User: The target is an ImmA/IrrE family metallo-endopeptidase from Lactobacillaceae.

Target sequence: MDLSLELKLKKRGIKVAYANLDNTDGFVTYVKQQSVIFIANGLPEERENEVVLHELAHLDLDHESICYGDYFTNDRVRTVMESNANAAVLKKTLKDYLATYNLTPAEVNPVKFLEHFGFSADLEYTLMQILGS

Starting minibinder: SEEELAERARREFDRLAEQVRMANLDTEEINRTLQEALRLFRAMRSLINSPKARVRLQIGFNEFLAEYLEAQDAAAAAEEEEEEEQ

The two are predicted to dock like this:
């Protein structure tokens, strides 16, 4: 894991637990009032970093409004959470892109953007909402 | 009923939590017990669609995870003590 990610997790009081996970690369839950990110053993470092960032997005979006029990046990709530976590990554990528090329949101073609950065085309509506804000 | 399935799973998570507590710092048994709990959680989640039953299932799994993390922390602390004595 990147040292900067480790320091970020430590500052936020988020515990990391490595374990042999079956059929998943990671998940996040709330144990004894502490957020814990479980990470599968044996992931390449790049994949481990992606998992951590994804689980952080879940935690950032849900820590104020959702009981941790609903996070894993309600498919509608989980589907919304996955969508919101993807939106957070999308917003960050877009922000960096606009700054790098000195662009306005109106200058972005949403289909081309998603394709260029390897996002799912299913995120087109989400990106359009972000661009119109 | 899905509520009965969730209650049976809860009892199994309690058994697995006991197994972790009785592992006496045996890291291999602690890890094996986690694998059993993960398989149980996934199997029951595939069978349970009711939101209330799924919350009950999740609570049982998270209570097990609390015991797992406590046992893992105890094993790590014991390792540090051994290193200091050497």
């Amino acid at each position: 894991m990147d040292l900067s990610l480790e320091l970020k997790l430590k500052k936020r009081g988020i515990k990391v637990a490595y374990a042999n996970l079956d059929n998943t690369d990671g998940f996040v839950t709330y144990v004894k009032q502490q957020s814990v990110i479980f990470i599968a053993n044996g992931l390449p470092e790049e994949r481990e970093n992606e998992v951590v960032l994804h689980e952080l997005a879940h935690l950032d979006l849900d820590h104020e409004s959702i009981c941790y029990g609903d996070y894993f046990t309600n498919d509608r709530v989980r589907t919304v959470m996955e969508s919101n976590a993807n939106a957070a990554v999308l917003k960050k990528t877009l922000k960096d892109y606009l700054a790098t090329y000195n662009l306005t949101p109106a200058e972005v073609n949403p289909v081309k953007f998603l394709e260029h950065f390897g996002f799912s085309a299913d995120l087109e509506y989400t990106l359009m909402q972000i661009l119109g804000s | 009923s899905e509520e009965e399935l969730a209650e049976r799973a809860r009892r199994e998570f309690d058994r697995l939590a006991e197994q972790v507590r009785m592992a006496n710092l045996d890291t291999e048994e602690i890890n094996r017990t986690l694998q059993e709990a993960l398989r149980l959680f996934r199997a029951m989640r595939s069978l349970i669609n009711s939101p209330k039953a799924r919350v009950r299932l999740q609570i049982g799994f998270n209570e097990f995870l609390a015991e797992y993390l406590e046992a893992q922390d105890a094993a790590a602390a014991a390792e540090e003590e051994e290193e200091e004595e050497q």

Reply: All structures and binding outcomes here come from computation; none is a measurement.

User: What does Q35T+F41W+A66V do to the binder?

Reply: This mutant is inferior by the score, so the starting design remains the reference. Positions 35 and 41 lie in helix 2, and 66 in helix 3. Neither design docks confidently, leaving no contacts to explain the difference.

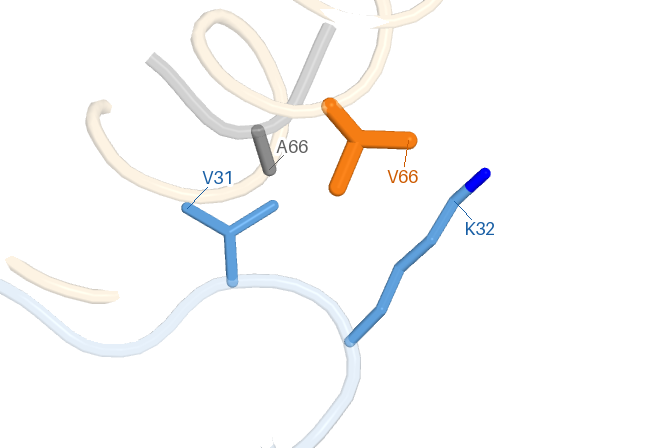
A66V near target Val31 and Lys32, with the old side chain gray, the new one orange and target residues blue. Only one of the repeated predictions is pictured each time, with dashes for its possible hydrogen bonds; the text counts only contacts that most of the models share.

User: And N31Q+Q58F+Y68W?

Reply: It is expected to enhance affinity and becomes the reference. A confident pose emerges, with helix 2's Gln31 against target Ala19 and Asn20, hydrogen-bonding to the latter's backbone. In helix 3, Phe58 meets target Cys67 and Phe72, while Trp68 covers target Ala19 and Phe38. Burying nonpolar surface plausibly helps, though no single substitution can be credited.

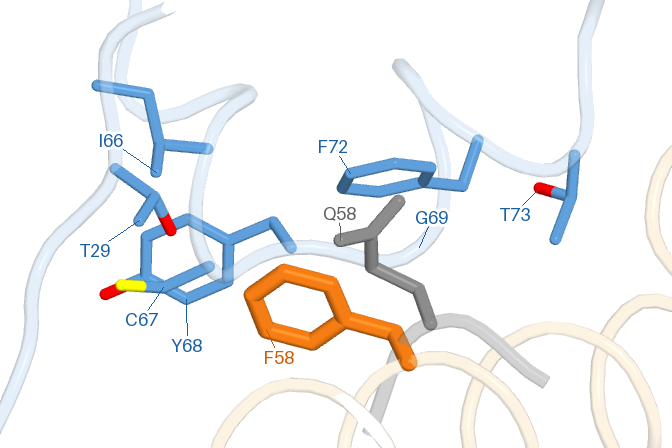
Q58F with target Thr29, Cys67, Phe72 and neighbors.

User: How does R39K+N62S+A66T compare?

Reply: The calculation disfavors it, and the pose shifts. In helix 2, Lys39 loses arginine's salt bridge to target Asp22. In helix 3, Ser62 keeps asparagine's hydrogen bond to the target's Tyr30 backbone but misses Thr29, while Thr66, like alanine, touches target Lys32. The lost polar links may matter, but their effects are not separated.

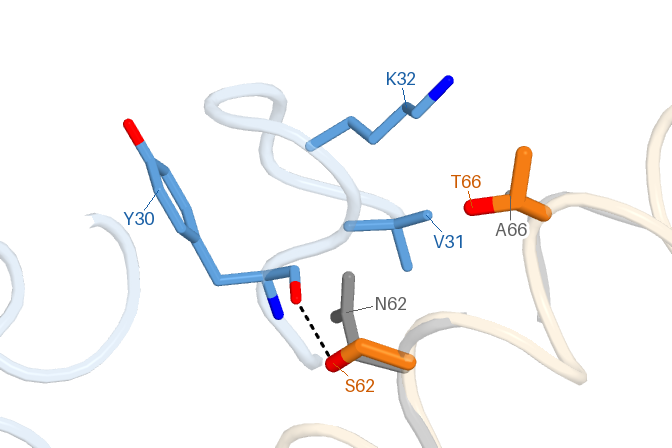
N62S and A66T by target Tyr30, Val31 and Lys32, with the old binder overlaid on the new pose.

User: What about F41M?

Reply: Predicted binding is about the same, so the reference stays. Methionine rests against target Phe72 as phenylalanine does, suggesting that this helix 2 site does not require a ring.

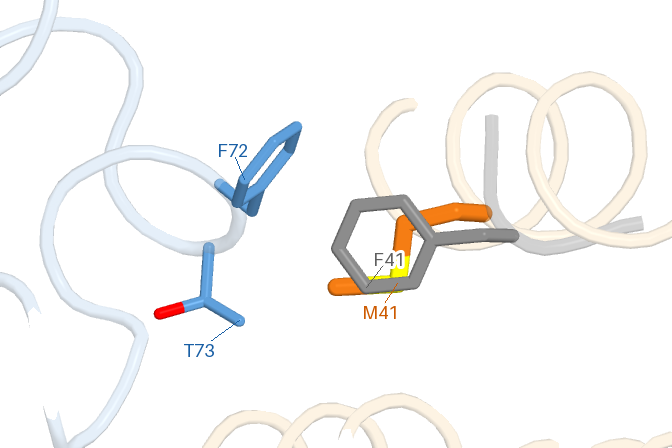
F41M beside target Phe72 and Thr73.

User: What happens with S50A?

Reply: The calculation is indifferent, and serine is kept. Neither side chain at this binder loop position makes lasting contact with the target.

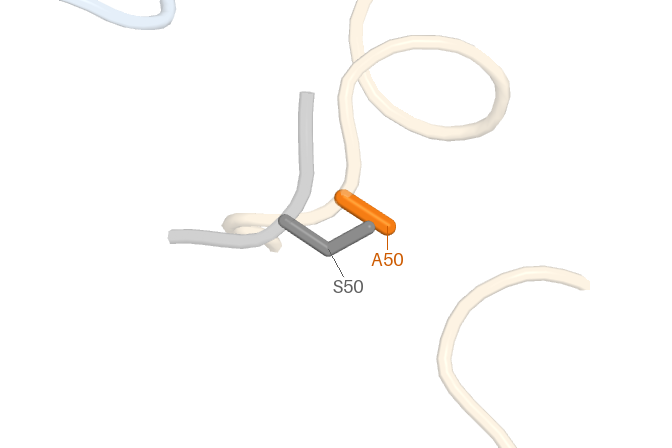
S50A, with no target residue near enough to draw.

User: And R45M?

Reply: It is level with the reference by the score and is not adopted. Helix 2's Arg45 touches target Phe72 and pairs with Asp75, but also sits near the positive Arg78. Methionine gives up all of this, so attraction and repulsion may roughly cancel.

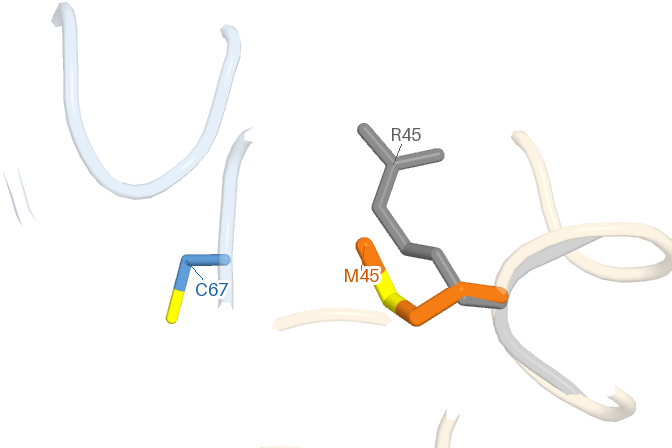
R45M with target Cys67, the old binder superimposed on the new pose.

User: What does L34M do?

Reply: It is predicted to boost binding and becomes the reference. In helix 2, leucine only grazes target Ala19 and Leu21, whereas methionine settles against both and reaches Phe38. Its longer, flexible chain probably fits this hydrophobic patch better. Binder Gln31 also gains a hydrogen bond to the target's Tyr18 backbone.

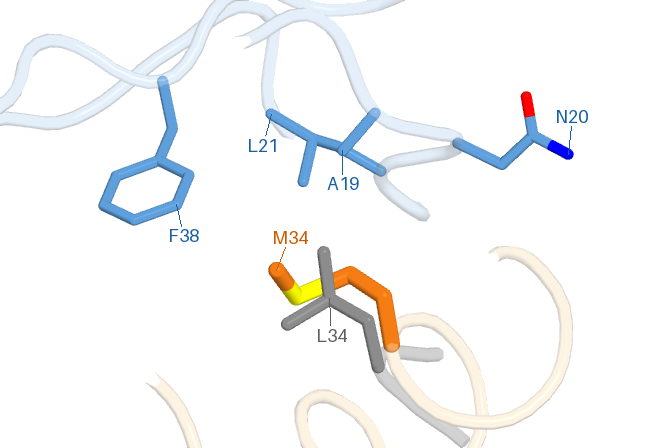
L34M among target Ala19, Asn20, Leu21 and Phe38.

User: How does A66R fare?

Reply: The result is a large predicted loss, and it is discarded. Binder Ala66 lies against target Lys32, whereas the mutant has no reliable pose. Arginine probably brings too much bulk, along with a positive charge next to the lysine.

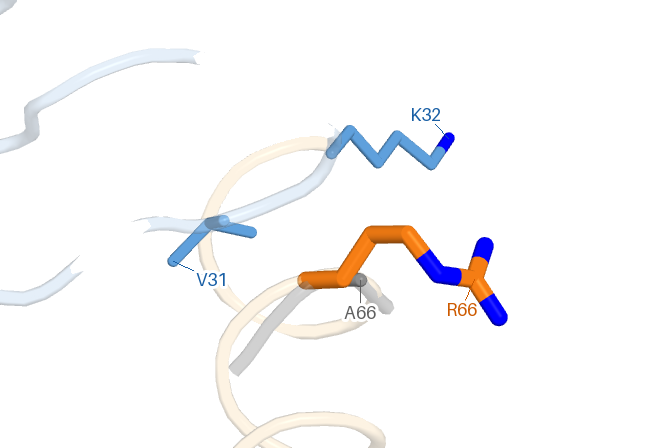
A66R near target Val31 and Lys32, with the mutant overlaid on the earlier pose.

User: And L69W?

Reply: It is far inferior by the score, so leucine stays. Helix 3's Leu69 nestles among target Val31, Val36 and Phe38. Tryptophan keeps the valines but trades Phe38 for Lys15 and Gln34, and binder Asp73 loses its salt bridge to target Lys15. The ring seems too large for the site.

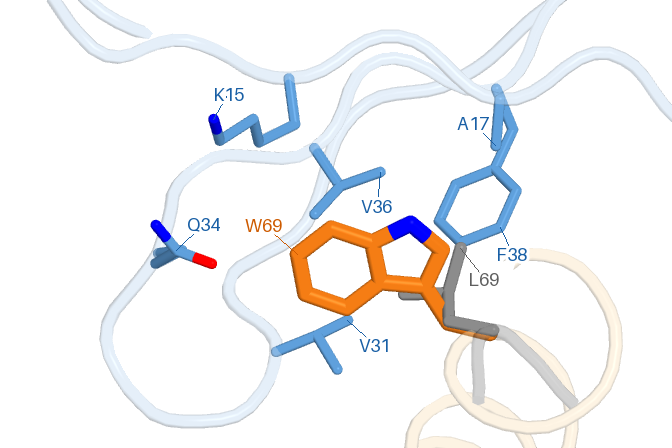
L69W with target Lys15, Val31, Gln34, Val36 and Phe38.

User: What about R42Q?

Reply: No clear change in affinity is expected, and the reference holds. Helix 2's Arg42 hydrogen-bonds to the backbone of target Asp22, while glutamine merely brushes Asp22 and Asn23. That bond appears dispensable.

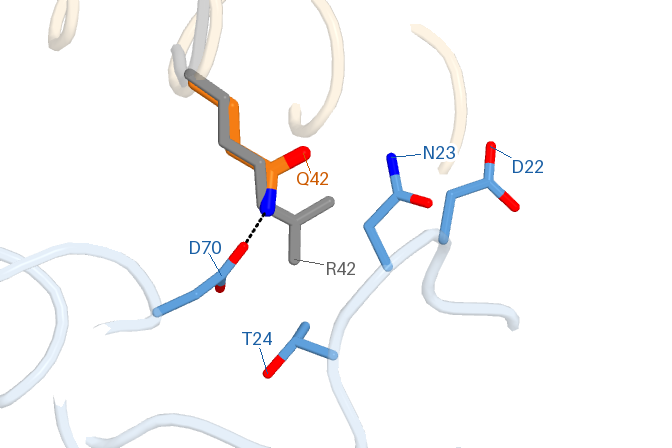
R42Q near target Asp22 and Asn23, with the old binder overlaid on the new pose.

User: How does F41Y compare?

Reply: It ties with the reference in the calculation and is not kept. The binder's ring swaps contact with target Phe72 for Ile66, perhaps exchanging one nonpolar contact for a comparable one.

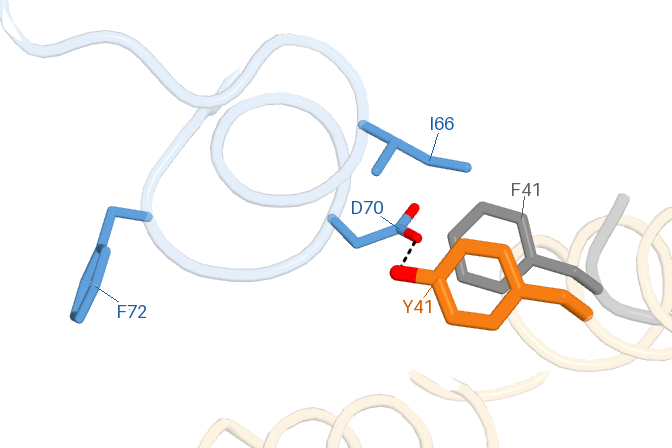
F41Y with target Ile66, Asp70 and Phe72.

User: And Q31D+M34W+N62M?

Reply: This mutant is expected to reduce affinity sharply and is dropped. No dependable pose remains. Aspartate may be too short for binder Gln31's backbone bonds, tryptophan may crowd Met34's patch, and methionine cannot donate Asn62's hydrogen bond to target Tyr30. Any of these could contribute.

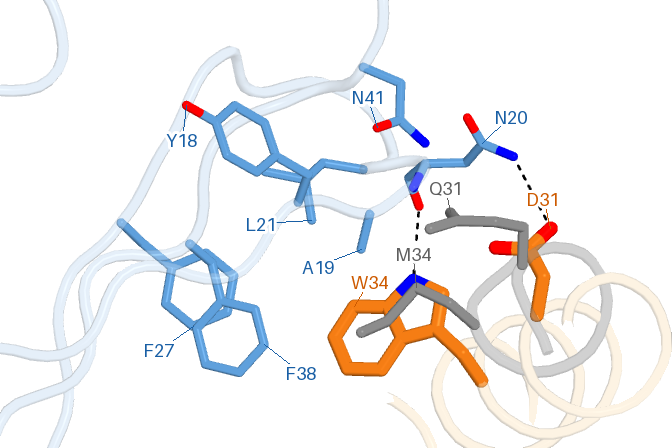
M34W and Q31D near target Tyr18, Ala19, Asn20, Leu21 and Phe38.

User: What does L65T do?

Reply: It is strongly disfavored by the calculation, so leucine remains. Both residues in helix 3 touch target Val31 and Phe38, but the pose shifts and binder Met34 loses target Leu21. Threonine, smaller and more polar, probably fills this greasy site poorly and is less suited to a helix.

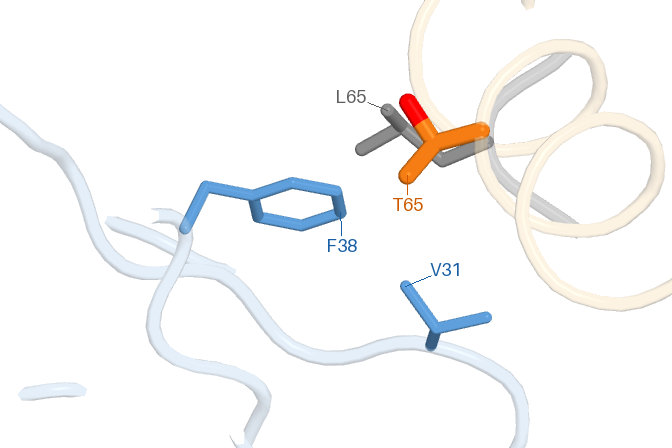
L65T by target Val31 and Phe38, with the old binder superimposed on the new pose.

User: What about M34Y?

Reply: It is predicted to diminish binding greatly and is rejected. Methionine's fit against target Ala19, Leu21 and Phe38 gives way to uncertain docking. A patch that favors methionine over leucine may still lack room for a rigid ring with a hydroxyl.

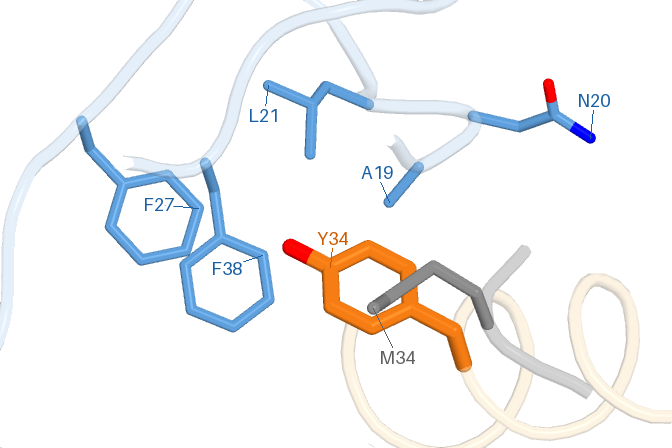
M34Y among target Ala19, Leu21, Phe27 and Phe38.

User: And R54A+F58Y+L69F?

Reply: A large predicted loss leaves the reference in place. The pose becomes uncertain after these helix 3 changes. Alanine removes Arg54's salt bridge to target Asp75, tyrosine adds a hydroxyl near target Phe72, and phenylalanine enlarges position 69. The last echoes L69W, but the cause is not isolated.

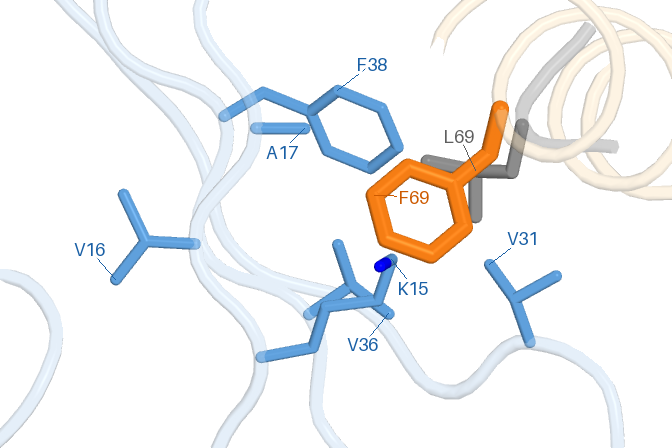
L69F near target Val31, Val36 and Phe38, with the mutant placed on the earlier pose.

User: How does Q35L+R39H+F58L fare?

Reply: Expected affinity is essentially unchanged, and it is not carried forward. Binder Leu35 replaces glutamine's hydrogen bond to target Asp22 with packing along Asn20, Leu21 and Asp22. Binder His39 hydrogen-bonds to Asp22 in place of a salt bridge, and Leu58 touches target Cys67 instead of Phe72. These trades may offset one another.

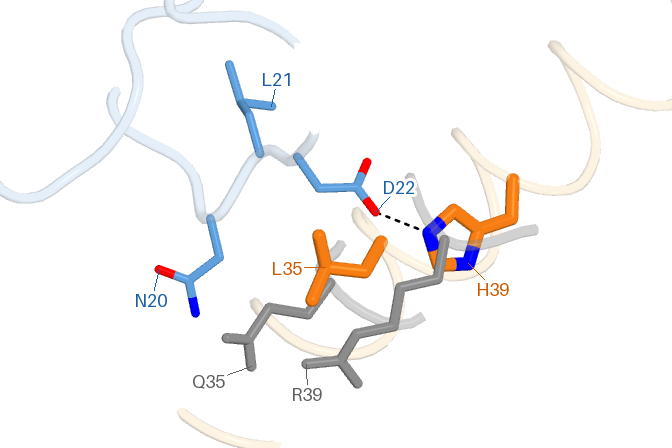
Q35L and R39H beside target Asn20, Leu21 and Asp22.

User: What about Q35T+P51H+W68F?

Reply: It is comparable by the score, so the reference stands. Binder Thr35 bonds to the target's Asn20 backbone instead of Asp22, and His51 in helix 3 loses proline's contact with target Thr73. Binder Phe68 still covers target Ala19 and Phe38, suggesting a smaller ring can serve.

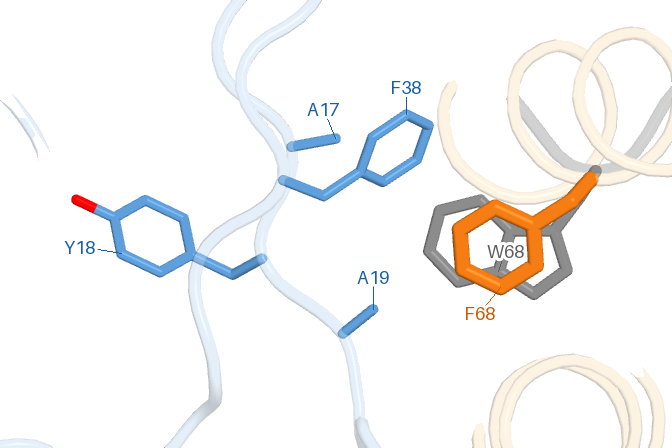
W68F with target Ala17, Tyr18, Ala19 and Phe38.

User: And Q35E?

Reply: It is predicted to be neutral, and glutamine stays. The binder's glutamate still lies against target Asn20 and now hydrogen-bonds to it rather than Asp22. The position seems able to switch partners at little cost.

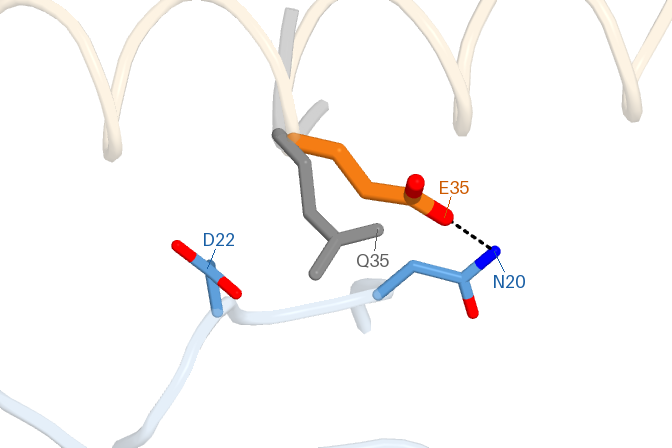
Q35E near target Asn20 and Asp22.

User: What does V55R do?

Reply: It gives a large predicted gain and becomes the reference. Helix 3's valine scarcely reaches target Gly69 and Thr73. Arginine forms a salt bridge with target Asp70 and a hydrogen bond to the target's Tyr68 backbone, while binder Phe58 adds contact with Gly69 and Thr73. Length and positive charge probably let it use polar partners that valine cannot.

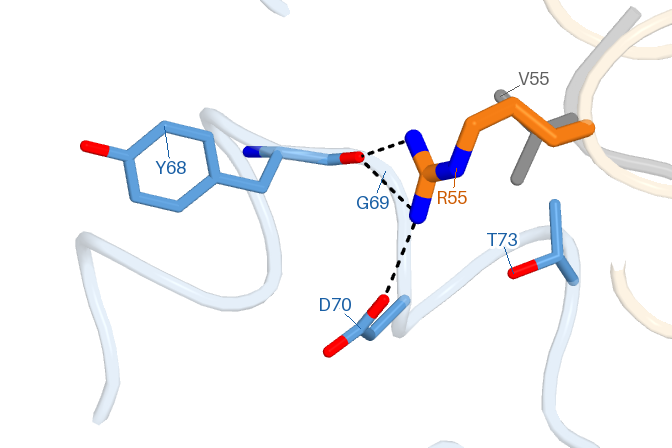
V55R with target Tyr68, Gly69, Asp70 and Thr73.

User: Which design is best overall?

Reply: The one carrying N31Q+L34M+V55R+Q58F+Y68W, which has a confidently modelled interface and is far superior to the start by the score.

Final sequence: SEEELAERARREFDRLAEQVRMANLDTEEIQRTMQEALRLFRAMRSLINSPKARRRLFIGFNEFLAEWLEAQDAAAAAEEEEEEEQ

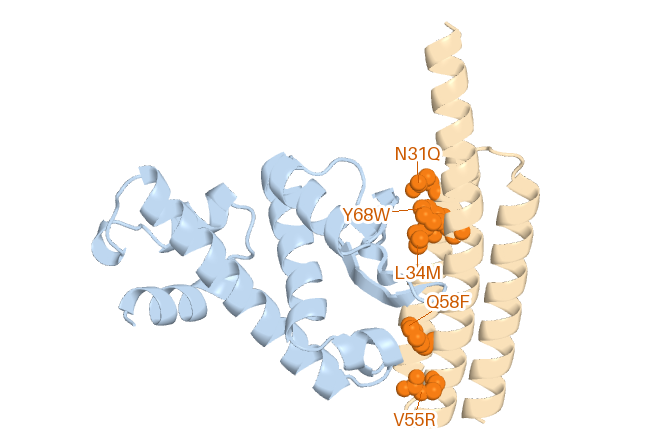
The final complex, with the target pale blue, the binder pale orange and side chains differing from the start as orange spheres.

User: What does this target want from a binder?

Reply: The predictions favor well-fitted nonpolar side chains from helices 2 and 3 on the target's Ala19, Leu21, Phe27, Val31, Val36 and Phe38. On the binder, that means flexible methionine at 34, leucine at 65 and 69, and an aromatic at 68, supported by Leu38 and Phe61, which are not varied. Binder Phe58 covers a second patch around target Phe72.

Around this core, they favor a long, positive side chain at binder position 55, facing target Asp70. The best model also has Gln31 and Asn62 bonding to the target's backbone, and Arg54 and Asp73 pairing with target Asp75 and Lys15, though none of these is tested alone. Binder positions 35, 41, 42, 45 and 50 tolerate the single substitutions tried.

The predictions argue against bulky rings at binder positions 34 and 69, a small polar residue at 65, and a large positive residue in place of the compact Ala66 beside target Lys32.